The target was 30S ribosomal protein S30 from Nonlabens.

Target sequence: MEVVFNYQHVTGSTELEAYTKEKLQTIFDRYDWVTRADVFFRLENTSSRETGMIANIRLSAPGPRLFAEESHDTFKESVAKAVDQLKTQCEKRKASLIDHA

Starting nanobody, numbered sequentially along the chain: QVQLQESGGGLVQAGGSLRLSCAASGSSEIILAMGWYRQAPGKQREFVAISLLLSPGYAGSVKGRFTISRDNAKNTVYLQMNSLEPEDTAVYYCNVRTALSSYWGQGTQVTVSA

Structure prediction before any mutation:
Amino acid sequence: MEVVFNYQHVTGSTELEAYTKEKLQTIFDRYDWVTRADVFFRLENTSSRETGMIANIRLSAPGPRLFAEESHDTFKESVAKAVDQLKTQCEKRKASLIDHA
Amino acid sequence: QVQLQESGGGLVQAGGSLRLSCAASGSSEIILAMGWYRQAPGKQREFVAISLLLSPGYAGSVKGRFTISRDNAKNTVYLQMNSLEPEDTAVYYCNVRTALSSYWGQGTQVTVSA
């Protein structure tokens, strides 16, 4: 499985990438029809009290790409929440693929 | 581990000014954001200001009165609080964020008397 990282005006981190790959592996292990993840990190200046560290994750799969975007006070938390959303979407897509609907 | 040293709180009359400081030390991680939150008695902690990118962010209630600034060489964030009102009375907390972790100061009391 392939994971590609993109940083928008933010310094990358080996530890962040390792964490992200570990979280995404839980998707790859369960949904073998997911072939690639594109991970985007950016900072956004907001008035929100708990956001600004944005992780956007796009999964390559049969049909339209799956994606989630989360904004929290660390990239680590944003990755964790985005992966949780993607697991829910993967379950729905799995049911659709089986039904061929 | 990041260690935070807050200072600058105190008692001031309405219309006065205070400058808060928060110095971060002990981290090998790059500090991505530094900011300020506050909590008044009986209320939830609320956002005040953040220095995240080139443009700072402010809560609407403090915009135009408070200015956040950051000295990256010292890993220190400042909050200049002007035109203080009794409603600004709260414990002010420094927050420092890295890619992986969020750190909070112990808080400094700001009291604005009528």
């Amino acid at each position: 499985m392939e994971v590609v990282f993109n940083y928008q005006h933010v310094t990358g981190s080996t530890e962040l990438e390792a964490y992200t790959k570990e979280k995404l592996q839980t998707i790859f292990d369960r949904y073998d029809w997911v072939t690639r993840a594109d991970v985007f990190f950016r900072l956004e200046n907001t008035s929100s009290r708990e956001t600004g560290m944005i992780a956007n994750i796009r999964l390559s799969a049969p049909g339209p790409r799956l994606f989630a975007e989360e904004s929290h006070d660390t990239f680590k938390e944003s990755v964790a929440k985005a992966v949780d959303q993607l697991k829910t979407q993967c379950e729905k897509r799995k049911a659709s693929l089986i039904d061929h609907a | 581990q990041v260690q935070l040293q807050e200072s600058g709180g105190g008692l001031v009359q309405a219309g006065g000014s205070l400058r808060l400081s928060c110095a971060a030390s002990g981290s090998s991680e790059i500090i991505l954001a530094m900011g300020w939150y506050r909590q008044a008695p009986g209320k939830q902690r609320e956002f005040v200001a953040i220095s995240l990118l080139l443009s700072p962010g402010y809560a609407g209630s403090v915009k135009g009165r408070f200015t956040i600034s950051r000295d990256n060489a010292k890993n220190t964030v400042y909050l200049q609080m002007n035109s203080l009102e009794p409603e600004d009375t709260a414990v002010y907390y420094c927050n420092v964020r890295t890619a992986l972790s969020s750190y909070w100061g112990q808080g400094t009391q700001v009291t604005v008397s009528a």

All structures and binding effects here were predicted from computer-generated interfaces, and none was measured.

## Mutant 1: A33L/L100P

The A33L/L100P mutant looked like a much worse binder in prediction than the template, the best design so far (here the starting nanobody). Ala33 in CDR1 had grazed the target's Met53, and Leu100 in CDR3 had packed against its Glu15, Leu16 and Lys76. The mutant had no reliable pose, but proline may have distorted CDR3 beside the backbone hydrogen bonds of the binder's Ala99.

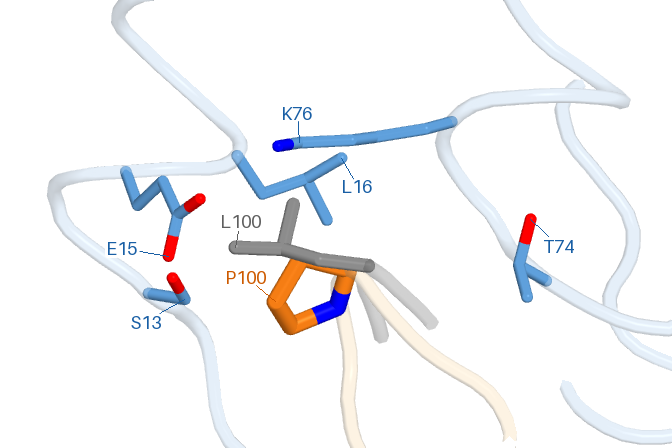
L100P near the target's Glu15, Leu16 and Lys76, with the old side chain gray, the new one orange and target residues blue. Dashes in these pictures mark polar contacts in a single prediction; the text goes by what most predictions agree on, which may be fewer bonds.

## Mutant 2: I30L/A33P

What I30L/A33P did to predicted binding was weaken it. In the template, CDR1's Ile30 rested on the target's Thr11, while Ala33 hardly reached the target. No dependable model emerged, so the altered branching at 30 and the backbone constraint at 33 both remained suspects.

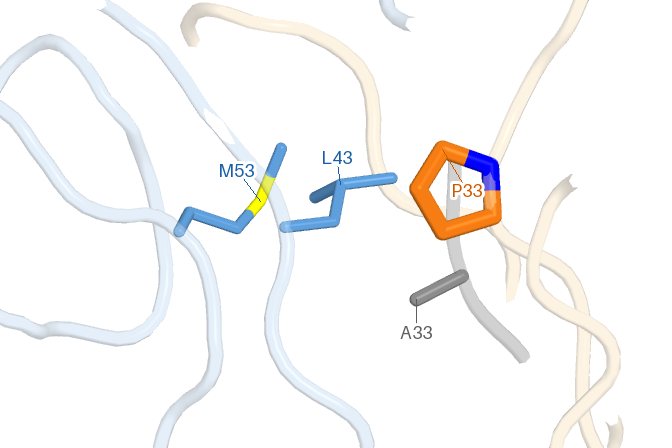
A33P beside the target's Leu43 and Met53.

## Mutant 3: A33I/G57N/L100F/S101G

For A33I/G57N/L100F/S101G, the computed result was a gain in binding over the template. Ile33 packed on the target's Leu43 and Thr51, which alanine had not reached. In CDR2, Gly57 had only brushed the target's Asn45, whereas Asn57 hydrogen-bonded to its Thr46 backbone and lay against its Ser47. Phe100 kept leucine's contacts and added the target's Tyr19. Gly101, like serine, skimmed the target's Thr74.

The larger side chains probably filled unused space, though none could be credited alone. This mutant became the template.

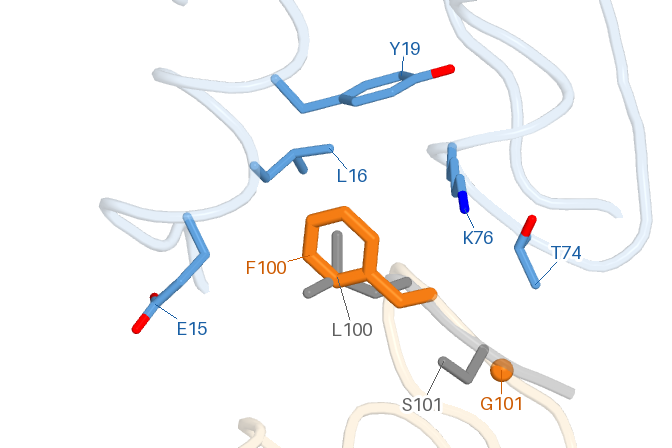
L100F and S101G with the target's Glu15, Leu16, Tyr19, Thr74 and Lys76.

## Mutant 4: L32F/L54Y/R97I

L32F/L54Y/R97I strongly disfavored binding in the prediction. Leu32 had packed on the target's Met53 and Phe75, and CDR2's Leu54 on its His9. Arg97 in CDR3 had hydrogen-bonded to the target backbone at Thr51 and Asp73, which an isoleucine side chain cannot do. That loss was a plausible cause, but the mutant's placement was too uncertain to tell.

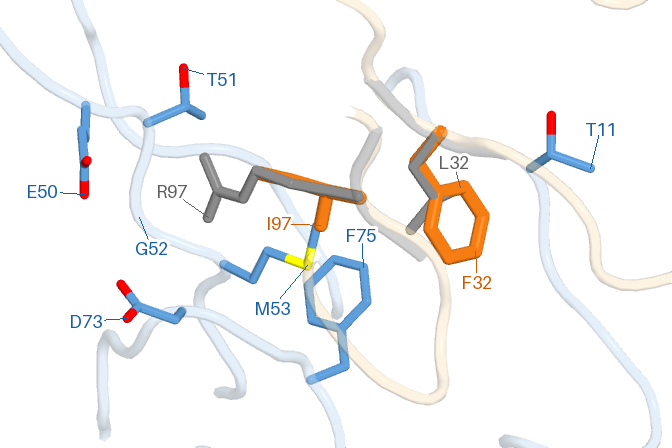
R97I and L32F overlaid on the template's pose, near the target's Thr51, Met53, Asp73 and Phe75.

## Mutant 5: I30L/A99H

For I30L/A99H, the predicted binding call was much weaker than the template. Ile30 had touched the target's Thr11 and Ser13. Ala99 had sat against its Leu16 and Phe75, making backbone-to-backbone hydrogen bonds with Phe75 and Lys76. Histidine may have been too bulky for so close an approach, although no trustworthy pose showed this.

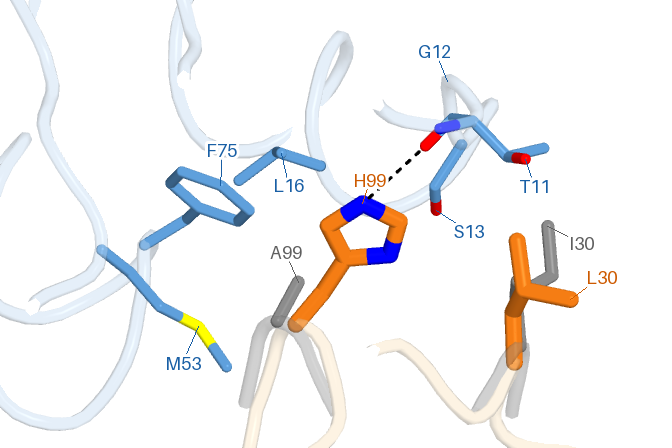
A99H and I30L near the target's Thr11, Ser13, Leu16 and Phe75.

## Mutant 6: I33G/N57G/F100L/G101D

The I33G/N57G/F100L/G101D mutant looked like a worse binder than the template when modelled. Gly33 made no lasting contact, Gly57 gave up the hydrogen bond to the target's Thr46, and Leu100 fell short of its Tyr19. Asp101 still only grazed the target's Thr74. The binder shifted, and its Leu53 and Leu54 left the target's His9. The loss fitted the idea that the larger side chains at 33, 57 and 100 helped as a group.

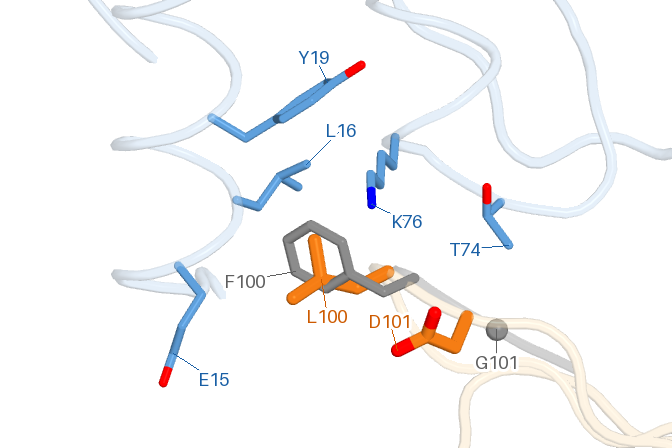
F100L and G101D with the target's Glu15, Leu16, Tyr19 and Thr74.

## Mutant 7: L32I/I33L/R97N/F100R

L32I/I33L/R97N/F100R sharply weakened predicted binding and left no credible pose. It reshaped the two CDR1 side chains that had covered the target's Leu43, Met53 and Phe75. Asn97 was probably too short to reproduce arginine's hydrogen bonds, and Arg100 put a charge where a ring had met the target's Leu16 and Tyr19.

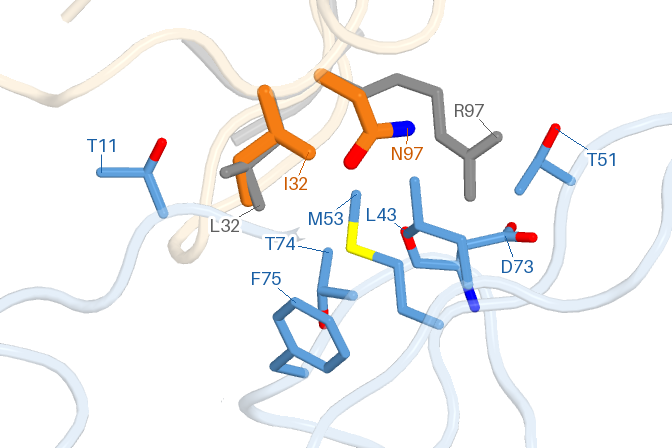
R97N and L32I overlaid on the template's pose, near the target's Thr51, Met53, Asp73 and Phe75.

## Mutant 8: I30L/N57I/A99R

With I30L/N57I/A99R, the computed result was a large loss of binding relative to the template. Isoleucine lacked the amide with which Asn57 could bond to the target's Thr46, and arginine was far larger than the alanine tucked against its Leu16 and Phe75. Without a settled pose, these effects could not be separated from the CDR1 mutation.

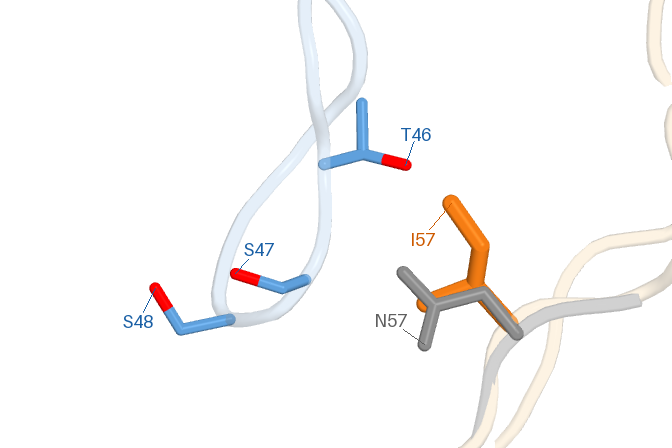
N57I overlaid on the template's pose, beside the target's Thr46, Ser47 and Ser48.

## Mutant 9: L32F/R97H/A99G

L32F/R97H/A99G was predicted to disfavor binding heavily. All three original residues had packed on the target's Met53 or Phe75. Phenylalanine added bulk there, histidine lacked arginine's reach, and glycine removed a methyl group while loosening the backbone. The model was too uncertain to show which mattered.

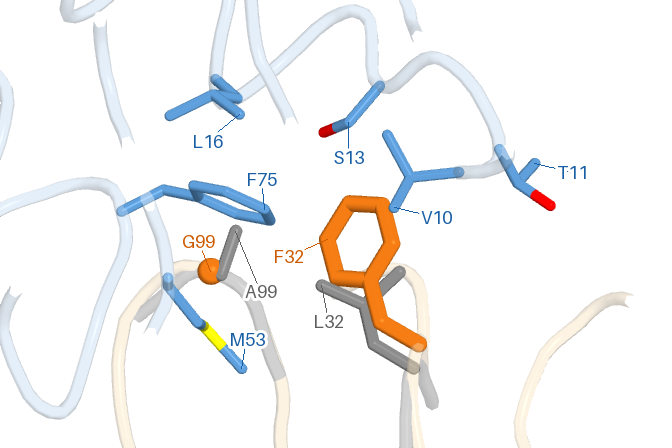
L32F and A99G near the target's Leu16, Met53 and Phe75.

## Mutant 10: L52F/N57H/G101S

The computed call for L52F/N57H/G101S was much weaker binding than the template. Leu52 in CDR2 and Gly101 had made only glancing contact, with the target's Leu43 and Thr74 respectively. Two new rings in CDR2 may have fitted poorly near the target's Thr46 loop, but there was no reliable structure to check.

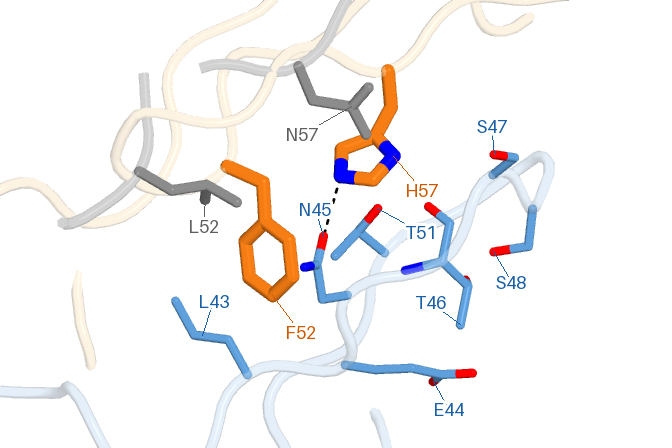
N57H and L52F near the target's Leu43, Thr46, Ser47 and Thr51.

## Mutant 11: I30E/L32G/L52E

The I30E/L32G/L52E mutant looked like a far poorer binder than the template in prediction, and could not be placed with confidence. Glycine removed the side chain that had packed on the target's Met53 and Phe75, and two other greasy residues became charged. Lost hydrophobic packing was a likely explanation.

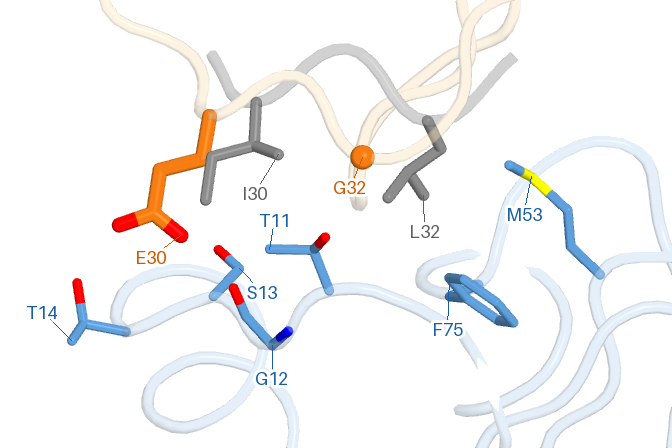
I30E and L32G near the target's Thr11, Ser13, Met53 and Phe75.

## Mutant 12: E29L/L53E

What E29L/L53E did to predicted binding was strengthen it. Position 29 in CDR1 had no stable contact before or after. In CDR2, Glu53 kept leucine's packing on the target's His9 and added a hydrogen bond to its Val10 backbone. Glutamate plausibly suited this loop by combining a stem that could pack with a tip that could accept a hydrogen bond, though it was not tested alone. Both mutations entered the template.

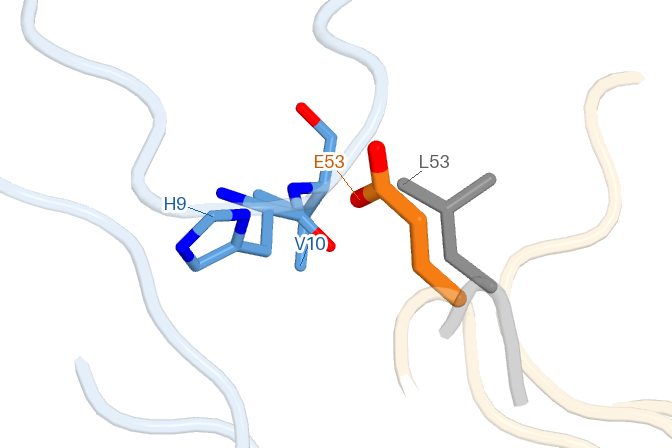
L53E beside the target's His9 and Val10.

## Mutant 13: S28T/I30P/I50Q

For S28T/I30P/I50Q, the computed result was a large gain in binding over the template. In CDR1, Thr28 grazed the target's Glu15 as serine had, and Pro30 kept isoleucine's contacts with its Thr11 and Ser13. In CDR2, Ile50 had scarcely reached the target's Thr51, but Gln50 hydrogen-bonded to that residue's backbone and packed on the target's Glu50.

The binder's framework Tyr37 also gained packing and a hydrogen bond with that glutamate, and Leu29 met the target's Glu15, while Ile33 lost its contact with the target's Thr51. Glutamine probably suited this polar loop, and proline may have stiffened CDR1. All three mutations were carried forward.

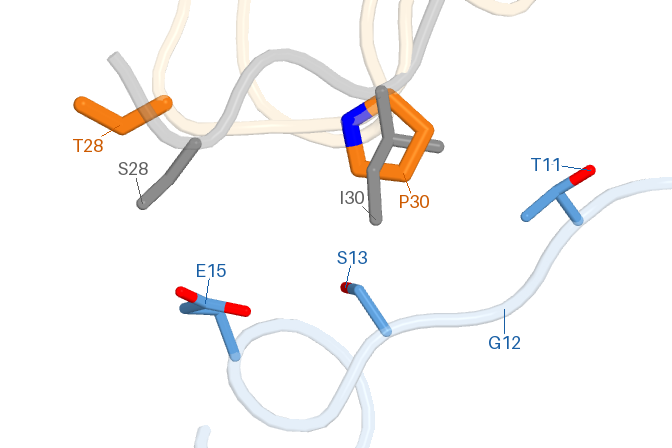
I30P and S28T near the target's Thr11, Ser13 and Glu15.

## Mutant 14: L29F/L32I/L52V/F100H

L29F/L32I/L52V/F100H strongly disfavored modelled binding. Phe29 stayed on the target's Glu15, Ile32 traded its Thr11 for its Leu43, and the shorter Val52 eased away from its Thr51. His100 hydrogen-bonded to the target's Leu16 backbone but lost its Tyr19 and Lys76. The binder's Pro30 also lost both contacts. The new hydrogen bonding apparently did not repay the lost packing.

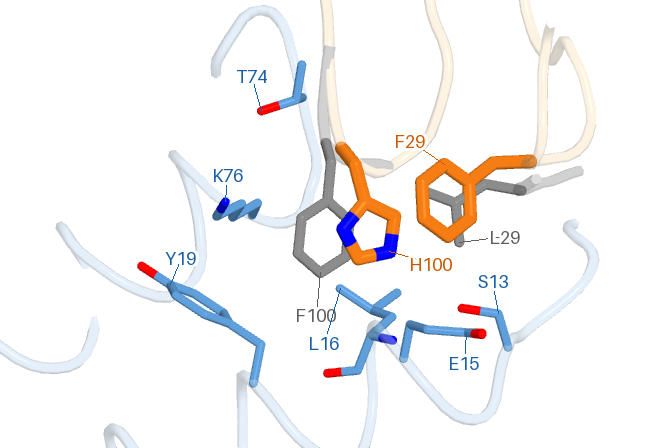
F100H and L29F with the target's Glu15, Leu16, Tyr19 and Lys76.

## Mutant 15: T98I/F100P/G101Y

For T98I/F100P/G101Y, the predicted call was far weaker binding than the template. Thr98 and Gly101 had lain loosely by the target's Thr74. No convincing pose was found, but proline removed the ring at 100, and all three mutations could have disturbed the CDR3 backbone around Ala99.

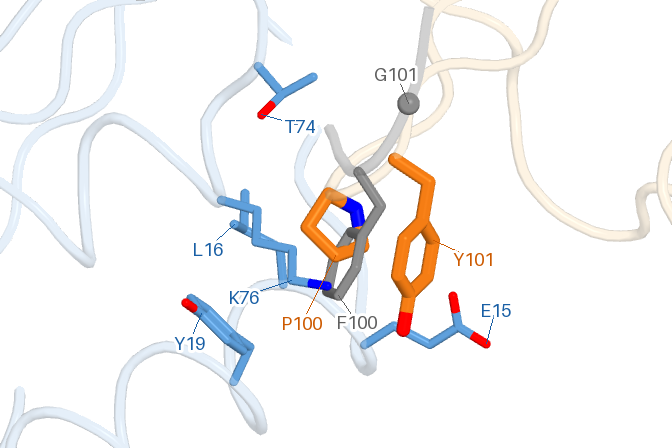
F100P and G101Y near the target's Leu16, Tyr19, Thr74 and Lys76.

## Mutant 16: L54D/A99T/F100L/S102K

The L54D/A99T/F100L/S102K mutant looked like a much worse binder than the template in prediction. Thr99 kept alanine's contacts and added a hydrogen bond to the target's Ser13. Lys102 formed a salt bridge with the target's Asp73, where serine had no lasting contact in the template. However, Asp54 left the target's His9, Leu100 lost its Tyr19, and several CDR1 contacts slipped. Exposed polar bonds compete with water, which may be why they failed to compensate.

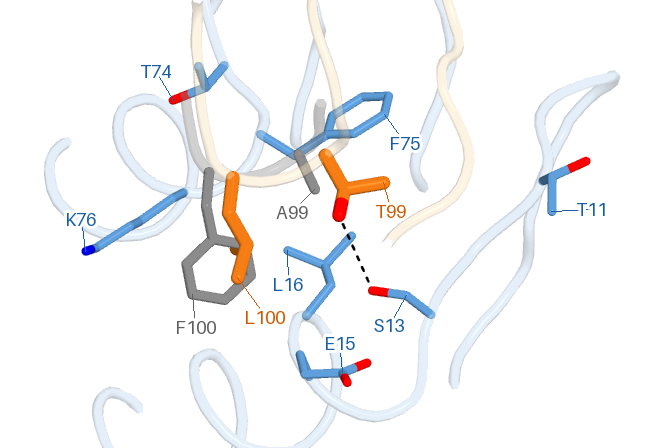
A99T and F100L with the target's Ser13, Leu16, Tyr19 and Phe75.

## Mutant 17: L54A/N57H/F100Q/S102T

L54A/N57H/F100Q/S102T greatly weakened predicted binding. It shortened the side chain on the target's His9, replaced the asparagine that by then bonded to its Thr46 and the backbone of its Arg49, and removed the ring from its Tyr19. The pose was unreliable, so each mutation's share was unknown.

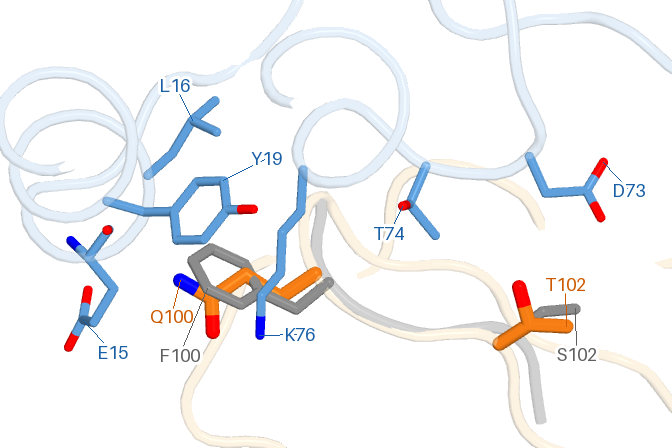
F100Q and S102T near the target's Leu16, Tyr19, Asp73 and Lys76.

## Mutant 18: F100N/S102T

With F100N/S102T, the computed result was a large loss of binding relative to the template. Asn100 hydrogen-bonded to the target's Glu15 and still touched its Lys76, but abandoned its Leu16 and Tyr19. Thr102 only brushed the target, and Arg97 came off the target's Met53. Since Ser102 had offered little contact, losing the ring was the likelier cause.

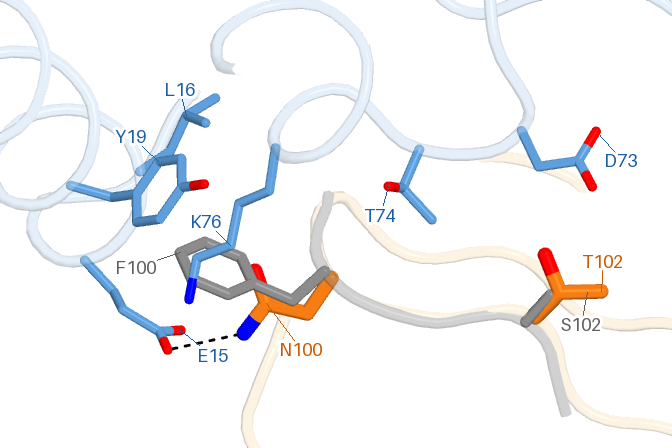
F100N and S102T with the target's Glu15, Leu16, Tyr19, Asp73 and Lys76.

## Final design and target preferences

Mutant 13 was the best design, with a confidently modelled interface and far better predicted binding than the start. In total it carried S28T/E29L/I30P/A33I/I50Q/L53E/G57N/L100F/S101G.

Final sequence: QVQLQESGGGLVQAGGSLRLSCAASGSTLPILIMGWYRQAPGKQREFVAQSLELSPNYAGSVKGRFTISRDNAKNTVYLQMNSLEPEDTAVYYCNVRTAFGSYWGQGTQVTVSA

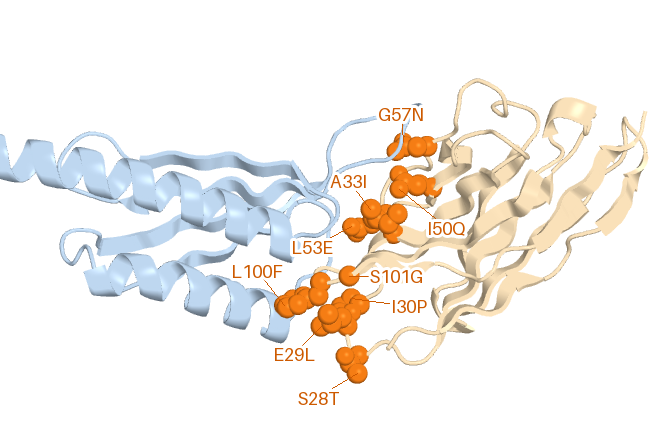
The final complex, with the target pale blue, the binder pale orange and side chains that differ from the start as orange spheres.

Because mutations came in groups, single-position preferences remained inferences. In CDR3, the predictions favored an aromatic Phe100 across the target's Glu15, Leu16, Tyr19 and Lys76, a small Ala99 bonding backbone to backbone with its Phe75 and Lys76, and a long Arg97 reaching its Thr51 and Asp73 backbone. In CDR1, they favored aliphatic Leu32 and Ile33 over the target's Leu43, Met53 and Phe75, with Pro30 against its Thr11 and Ser13.

The target's loops were best met by hydrogen-bonding side chains: the binder's Tyr37, Gln50 and Asn57 along the stretch from Thr46 to Thr51, and its Glu53 at Val10, with Leu54 packing on the target's His9. The predictions argued against proline or polar residues at binder position 100, bulky residues at 99, replacing Leu32 or Arg97, and giving up hydrophobic packing for an exposed polar bond.